# Designing a minibinder against a Panacea domain protein

The target is an antitoxin SocA-like Panacea domain-containing protein from the TACK group.

Target sequence: MVLTGRLALLSRFIGFLEDRLGYQFKVEEEFDKRFRLQKYVFFARFFGLDLGYDFNLYMHGPYSPELAKDYYELSRWKVRPEGADLPCNFKAEEYVRLLLNKDDEWLEAAATILDVWENNKSKPGFDLNKLIHHVSTIKPHIGEDKIKGVIKDLKNSNLLS

Starting binder sequence: MKFSKKAIDIIKEAVFELAYNKNISLEEIVEQTKKILEAAGYEDEIDEEDLKEVIEEIIREMR

The predicted pose of the binder on its target:
């Protein structure tokens, strides 16, 4: 069995997630593992690793059905993710610093905030106050204090610029 | 029941995510769900009319 292209890169990235974030690749078994992989891949592009998936804002934040297709395919083939070399442009240490030990609520909020910011930051007059309002409207279960705290974390990682 | 329990679970999760976006068409939801089922190894269970009917039922139940 030979992995090529996007599947090979995804497999190597999963190995990195297992090594550095304690991720367990159990996407057939556990919703939490599917949810987390979606967010982890979404975040990677902001640290210099673009795996080539298109994300749209869905029920649990940014989601890519193409990624779901691919992680099911990897899981079905019983491919063991490897801690292989990732492209040198990937800011792996900054990525880990932001994402290590974050719970599901933080991940959903952070991914949603970042997606909304990226889709609106070029619009005239769009600022952090409008970002907070927009995210609060889309995700009313996430309190404003949580949104502000997550924004602070993202800014400390040089995101939201 | 025209789909196995595991196939139904996959369908429900995909529909739950995709149908949250009210701008996505039923046809797109069916197509993306079909691709996910195929990747997960359930292609032999797919009848396109049966899949559409199940998806429509799930969407109706979501309110």
């Amino acid at each position: 069995m030979v992995l090529t292209g996007r599947l090979a890169l995804l497999s190597r990235f999963i190995g990195f997630l297992e090594d550095r974030l304690g991720y367990q690749f159990k996407v057939e078994e556990e919703f939490d593992k599917r949810f987390r992989l979606q967010k982890y891949v979404f975040f990677a592009r902001f640290f210099g690793l673009d795996l080539g998936y298109d994300f749209n804002l869905y029920m649990h934040g940014p989601y890519s059905p193409e990624l779901a297709k691919d992680y099911y395919e990897l899981s079905r083939w019983k491919v063991r993710p490897e801690g292989a070399d990732l492209p040198c442009n990937f800011k792996a240490e900054e990525y880990v610093r932001l994402l290590l030990n974050k719970d599901d609520e933080w991940l959903e909020a952070a991914a949603t905030i970042l997606d909304v910011w990226e889709n609106n930051k070029s619009k005239p007059g769009f600022d952090l106050n409008k970002l907070i309002h927009h995210v609060s409207t889309i995700k009313p279960h996430i309190g404003e204090d949580k949104i502000k705290g997550v924004i602070k974390d993202l800014k400390n990682s040089n995101l939201l610029s | 029941m025209k789909f196995s329990k595991k196939a139904i679970d996959i369908i429900k999760e995909a529909v739950f995510e995709l149908a949250y976006n009210k701008n996505i068409s039923l046809e797109e939801i069916v197509e993306q769900t079909k691709k996910i089922l195929e990747a997960a190894g359930y292609e032999d269970e797919i009848d396109e009319e049966d899949l559409k009917e199940v998806i429509e039922e799930i969407i109706r139940e979501m309110r």

All structures and binding effects described here are predicted by computation, and none is measured.

Design 1. The starting binder is the initial baseline, and E17Y+Y20I alters its first helix. Binder E17 hydrogen-bonds to target H60 and the M59 and H60 backbone, and lies against H60 and Y63. Binder Y20 rests on target Y58 and M59 and hydrogen-bonds to the I138 backbone. The modelled interface deteriorates, so the baseline stands. The variant has no reliable placement; lost hydrogen bonds are a plausible cause, though neither substitution is tested alone.

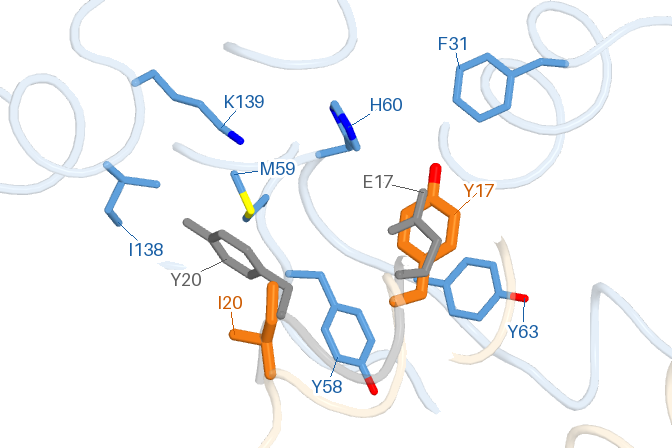
E17Y+Y20I near target Y58, M59, H60, Y63 and I138, with old side chains in gray, new ones in orange and target residues in blue. Only one of the repeated predictions is pictured each time, with dashes for its possible hydrogen bonds; the text follows the consensus of the predictions, so the two can differ.

Design 2. E56K reverses a charge in the binder's third helix, where E56 makes no lasting contact with the target. The modelled interface is essentially unchanged, and the substitution is dropped. K56 is equally uninvolved, which probably explains why its charge matters so little.

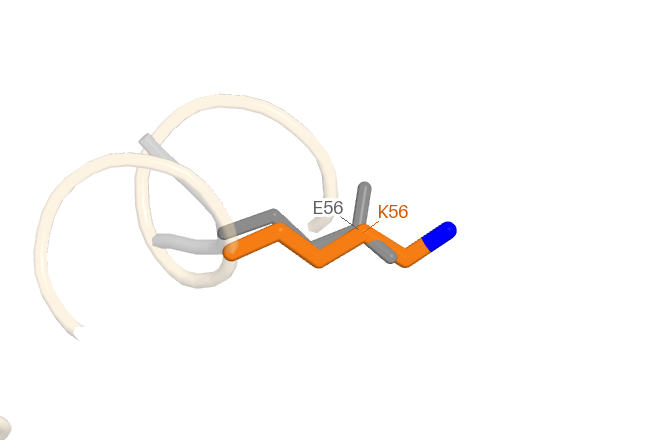
E56K, with no target residue near enough to draw.

Design 3. N21W+E43Y changes two binder loop residues: N21 leans on target Y58, and E43 forms a salt bridge with target R76. The pair is discarded because the modelled interface deteriorates. The binding arrangement becomes uncertain, perhaps because tryptophan crowds its site or because tyrosine cannot supply the charge pairing.

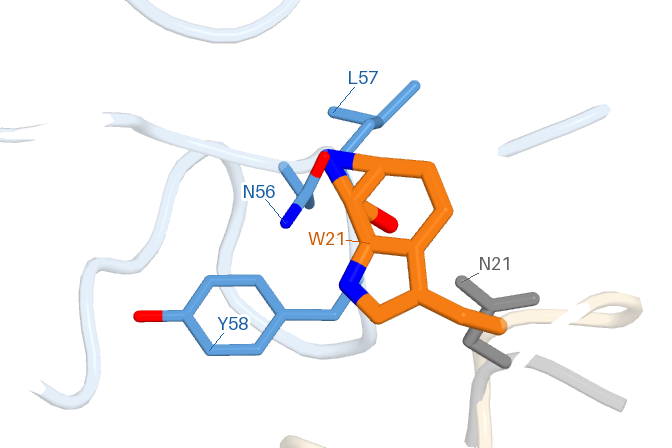
N21W beside target N56, L57 and Y58.

Design 4. In L18A+A40L, first-helix L18 starts against target Y58 and P65, and second-helix A40 against target Y72. Here the modelled interface deteriorates, and neither substitution is kept. No dependable pose emerges. Alanine may leave a hydrophobic gap at position 18, while leucine may overfill position 40.

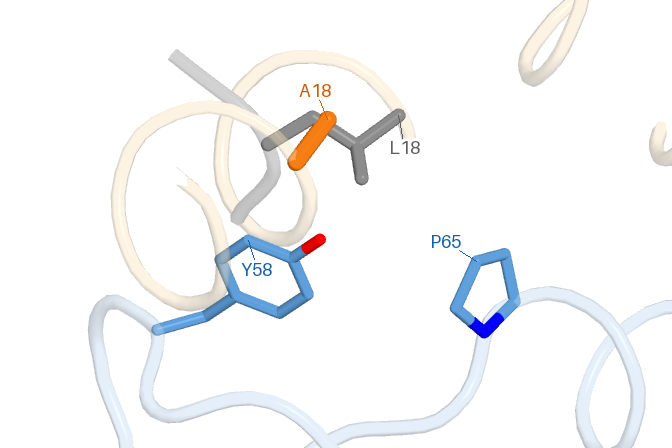
L18A overlaid on the baseline pose, beside target Y58 and P65.

Design 5. L18N+A40K puts polar side chains at the same binder positions, which face target Y58, P65 and Y72. The modelled interface deteriorates, leaving the baseline in place. The pose is again unresolved. Both pairs shrink residue 18 and enlarge residue 40, so poor fit at either site could account for both results.

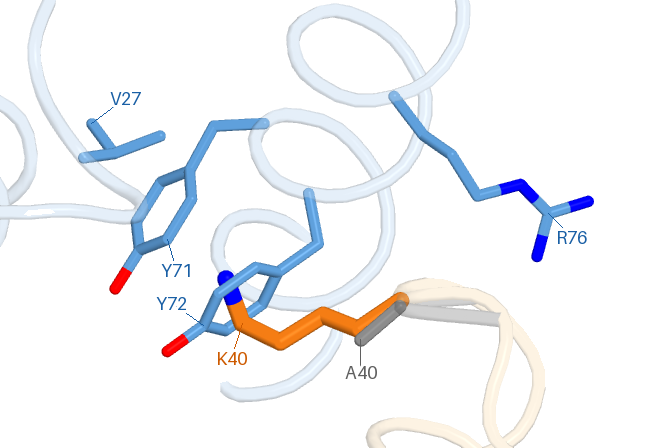
A40K overlaid on the baseline pose, near target Y71, Y72 and R76.

Design 6. F16Q+K35A replaces first-helix F16, which lies against target M59, and second-helix K35, which grazes target K69. The modelled interface improves greatly, and this becomes the baseline. Q16 and A35 only brush those respective partners, while binder E17 gains contact with target Y58. Removing a positive charge near K69 may relieve repulsion, but the contacts explain little, and neither substitution can take sole credit.

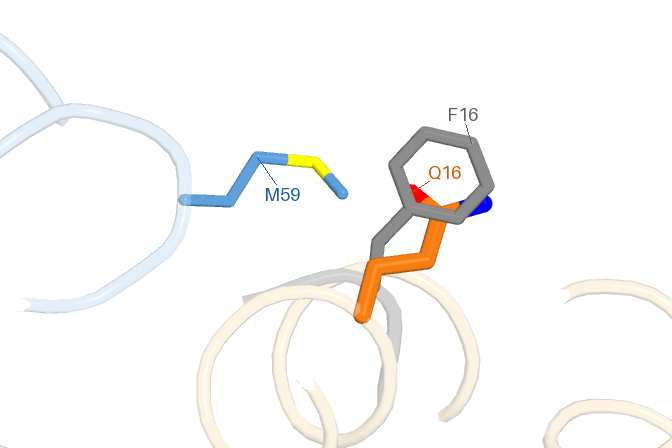
F16Q beside target M59.

Design 7. A39G removes a methyl group that sits against target K69 near the end of the binder's second helix. A large improvement in the modelled interface follows, and G39 is carried forward. Its backbone hydrogen-bonds to the target E73 backbone and to target R76, and binder A35 settles against K69. Binder E38 loses its backbone bond to R76, while binder E17 and I36 lose contact with target Y58 and K69, respectively. Glycine, flexible and lacking a side chain, probably lets the helix end approach the target more closely.

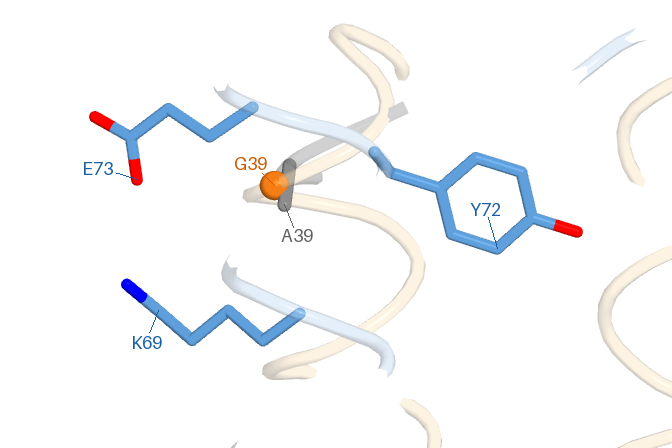
A39G among target K69, Y72 and E73.

Design 8. I24L reshapes a binder loop residue that just reaches target Y58. The modelled interface holds about level, so I24 stays. L24 makes fuller contact with Y58, but this apparently adds little.

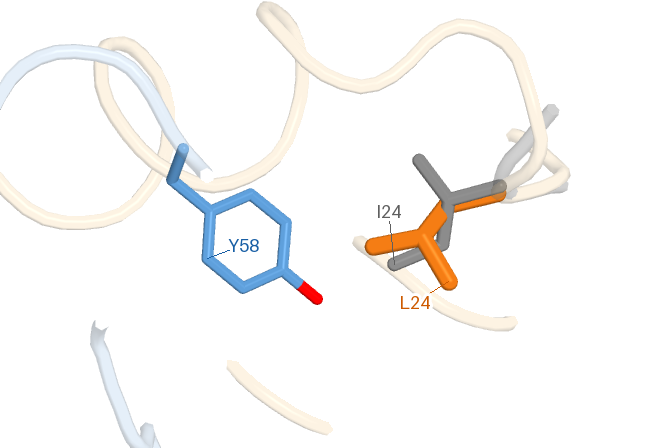
I24L beside target Y58.

Design 9. Y20K+G41A alters binder Y20, which rests on target Y58 and M59, and loop residue G41, which skims target R76. The modelled interface deteriorates sharply, and the pair is set aside. The variant cannot be placed with confidence. Lysine may suit the Y58 and M59 surface poorly, or the loop may need a backbone shape that glycine adopts more easily than alanine.

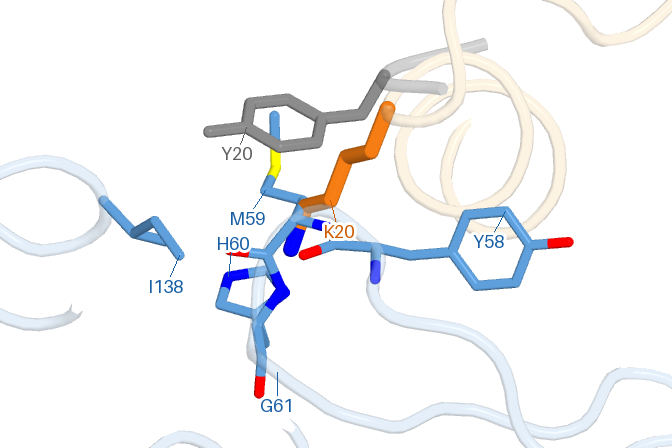
Y20K overlaid on the baseline pose, near target Y58, M59, H60 and I138.

Design 10. A35K+G39A restores two starting residues in the second helix. In the baseline, A35 contacts target K69, and G39 makes backbone hydrogen bonds to target E73 and R76. With these reversions the modelled interface deteriorates markedly, and both are rejected. K35 only grazes K69, A39 rests on it, and binder E38 regains its backbone bond to R76. Loss of the G39 bonds is a likely cause, consistent with design 7, although K35 may contribute.

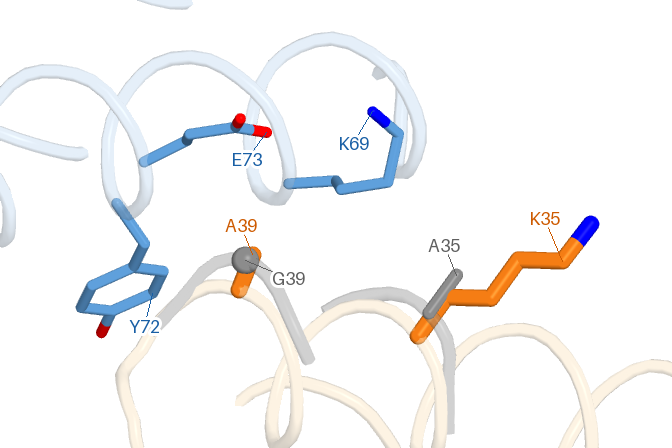
A35K+G39A near target K69, Y72 and E73.

Design 11. Y20S+Y42H replaces two binder tyrosines: Y20 lies on target Y58 and M59, while loop residue Y42 has no persistent partner on the target. The modelled interface improves, making this the baseline. S20 touches M59 and hydrogen-bonds to its backbone, binder N21 gains a hydrogen bond to the target L57 backbone, and H42 stays out of contact. A small hydroxyl side chain may let the binder nestle against this target loop, though an indirect effect of H42 cannot be excluded.

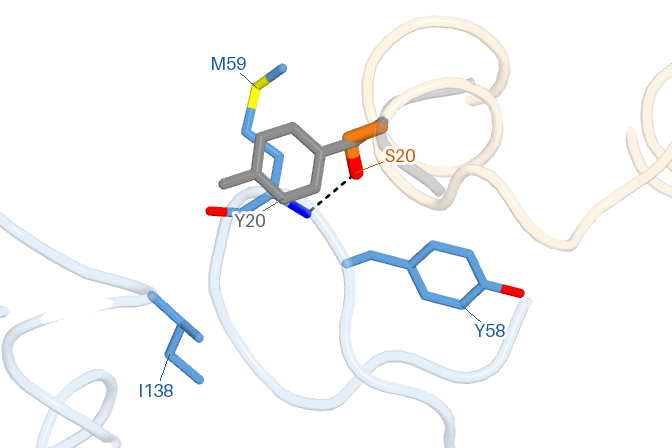
Y20S near target Y58, M59 and I138.

Design 12. I10E+G41E introduces acidic residues at first-helix I10, which contacts target Y72, and at G41, on the fringe of target R76. The baseline is retained, as the modelled interface deteriorates severely. No trustworthy pose is found. Glutamate may be costly to bury against Y72, and, as in design 9, replacing G41 may strain the binder loop.

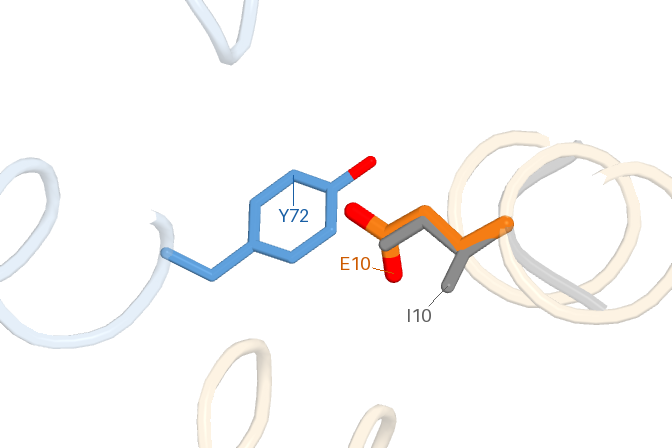
I10E beside target Y72.

Design 13. I36E+G39W acts on the second helix, where I36 fits against target P65, A68 and Y72, and G39 hydrogen-bonds to target E73 and R76. The modelled interface deteriorates greatly, and the pair goes no further. The complex has no well-defined arrangement. A charge on the hydrophobic patch and a bulky ring at a close backbone contact could each be responsible.

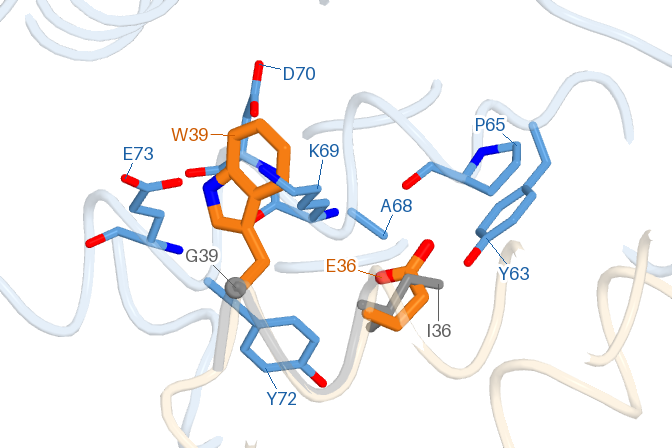
I36E+G39W overlaid on the baseline pose, near target P65, A68, K69, Y72 and E73.

Design 14. I24L is applied to the baseline carrying S20 and H42, where binder I24 lightly touches target Y58. Little changes in the modelled interface, and isoleucine remains. L24 lies more fully against Y58, but binder N21 loses its bond to the target L57 backbone. As in design 8, the added contact brings no evident benefit.

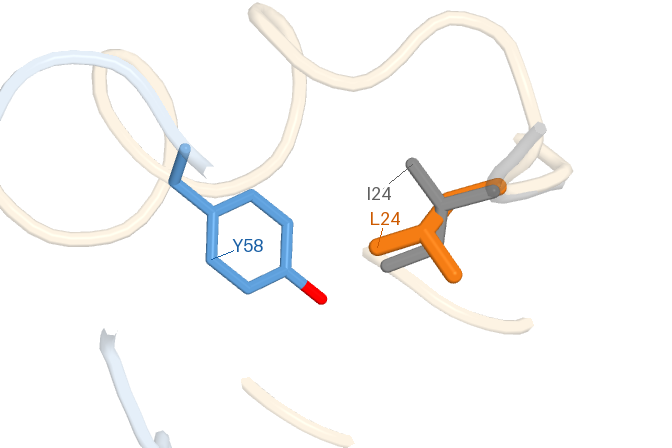
I24L next to target Y58.

Design 15. I10R+E13N changes the first helix, where I10 contacts target Y72, and E13 lies against target F31 and R34 and forms a salt bridge with R34. A large deterioration of the modelled interface rules the pair out. Its placement is unreliable. Asparagine cannot preserve the salt bridge, and position 10 may dislike charge of either sign, though both charged variants there include another substitution.

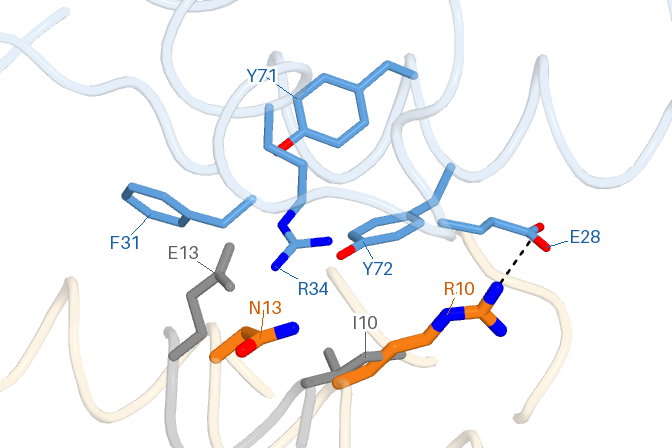
I10R+E13N near target F31, R34, Y71 and Y72.

Design 16. E28K reverses the charge of a second-helix residue with no stable target contact. The modelled interface is about as good as before, and the baseline stays. K28 also finds no partner. The bond from binder N21 to the target L57 backbone disappears, suggesting that it is not essential.

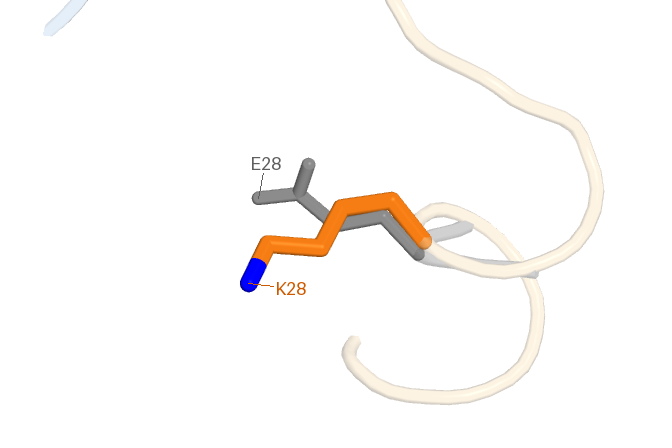
E28K, with no target residue within drawing range.

The best binder overall is design 11, carrying F16Q+Y20S+K35A+A39G+Y42H. Its modelled interface is greatly improved over the start and is predicted with confidence.

Final binder sequence: MKFSKKAIDIIKEAVQELASNKNISLEEIVEQTKAILEGAGHEDEIDEEDLKEVIEEIIREMR

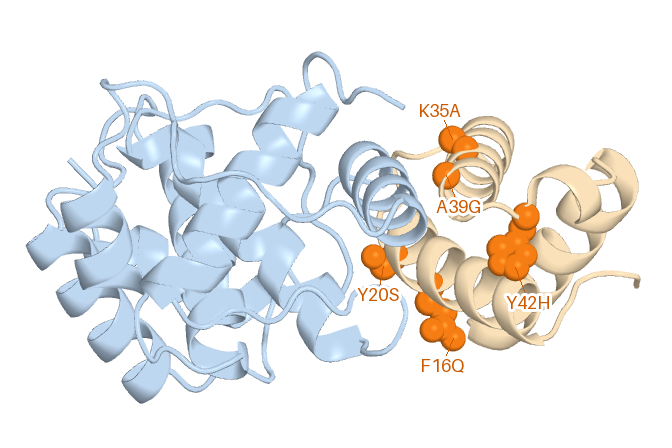
The final complex, with the target in pale blue, the binder in pale orange and side chains that differ from the start as orange spheres.

The predictions favor a binder that pairs hydrophobic contacts with close backbone hydrogen bonding. The clearest preference is glycine at binder position 39, bonding to target E73 and R76. Nearby, the best model has hydrophobic I10 and I36 and small A40 against target Y72, with I36 also covering P65 and A68, Q32 touching P65, and small, uncharged A35 beside K69.

Along the first helix, the predictions favor acidic E13 opposite target R34, E17 bonding to target M59 and H60, and hydrophobic L18 against target Y58 and P65. Small polar S20 and N21 reach the backbone of target M59 and L57.

The changes to avoid, on these predictions, are charge at binder positions 10 and 36, added bulk at 21 and 39 through 41, a smaller residue at 18, and loss of the acids at 13 and 17. Most of these cautions come from paired substitutions and remain tentative for any single position. Leucine at 24 and charge reversals at 28 and 56 offer no predicted gain.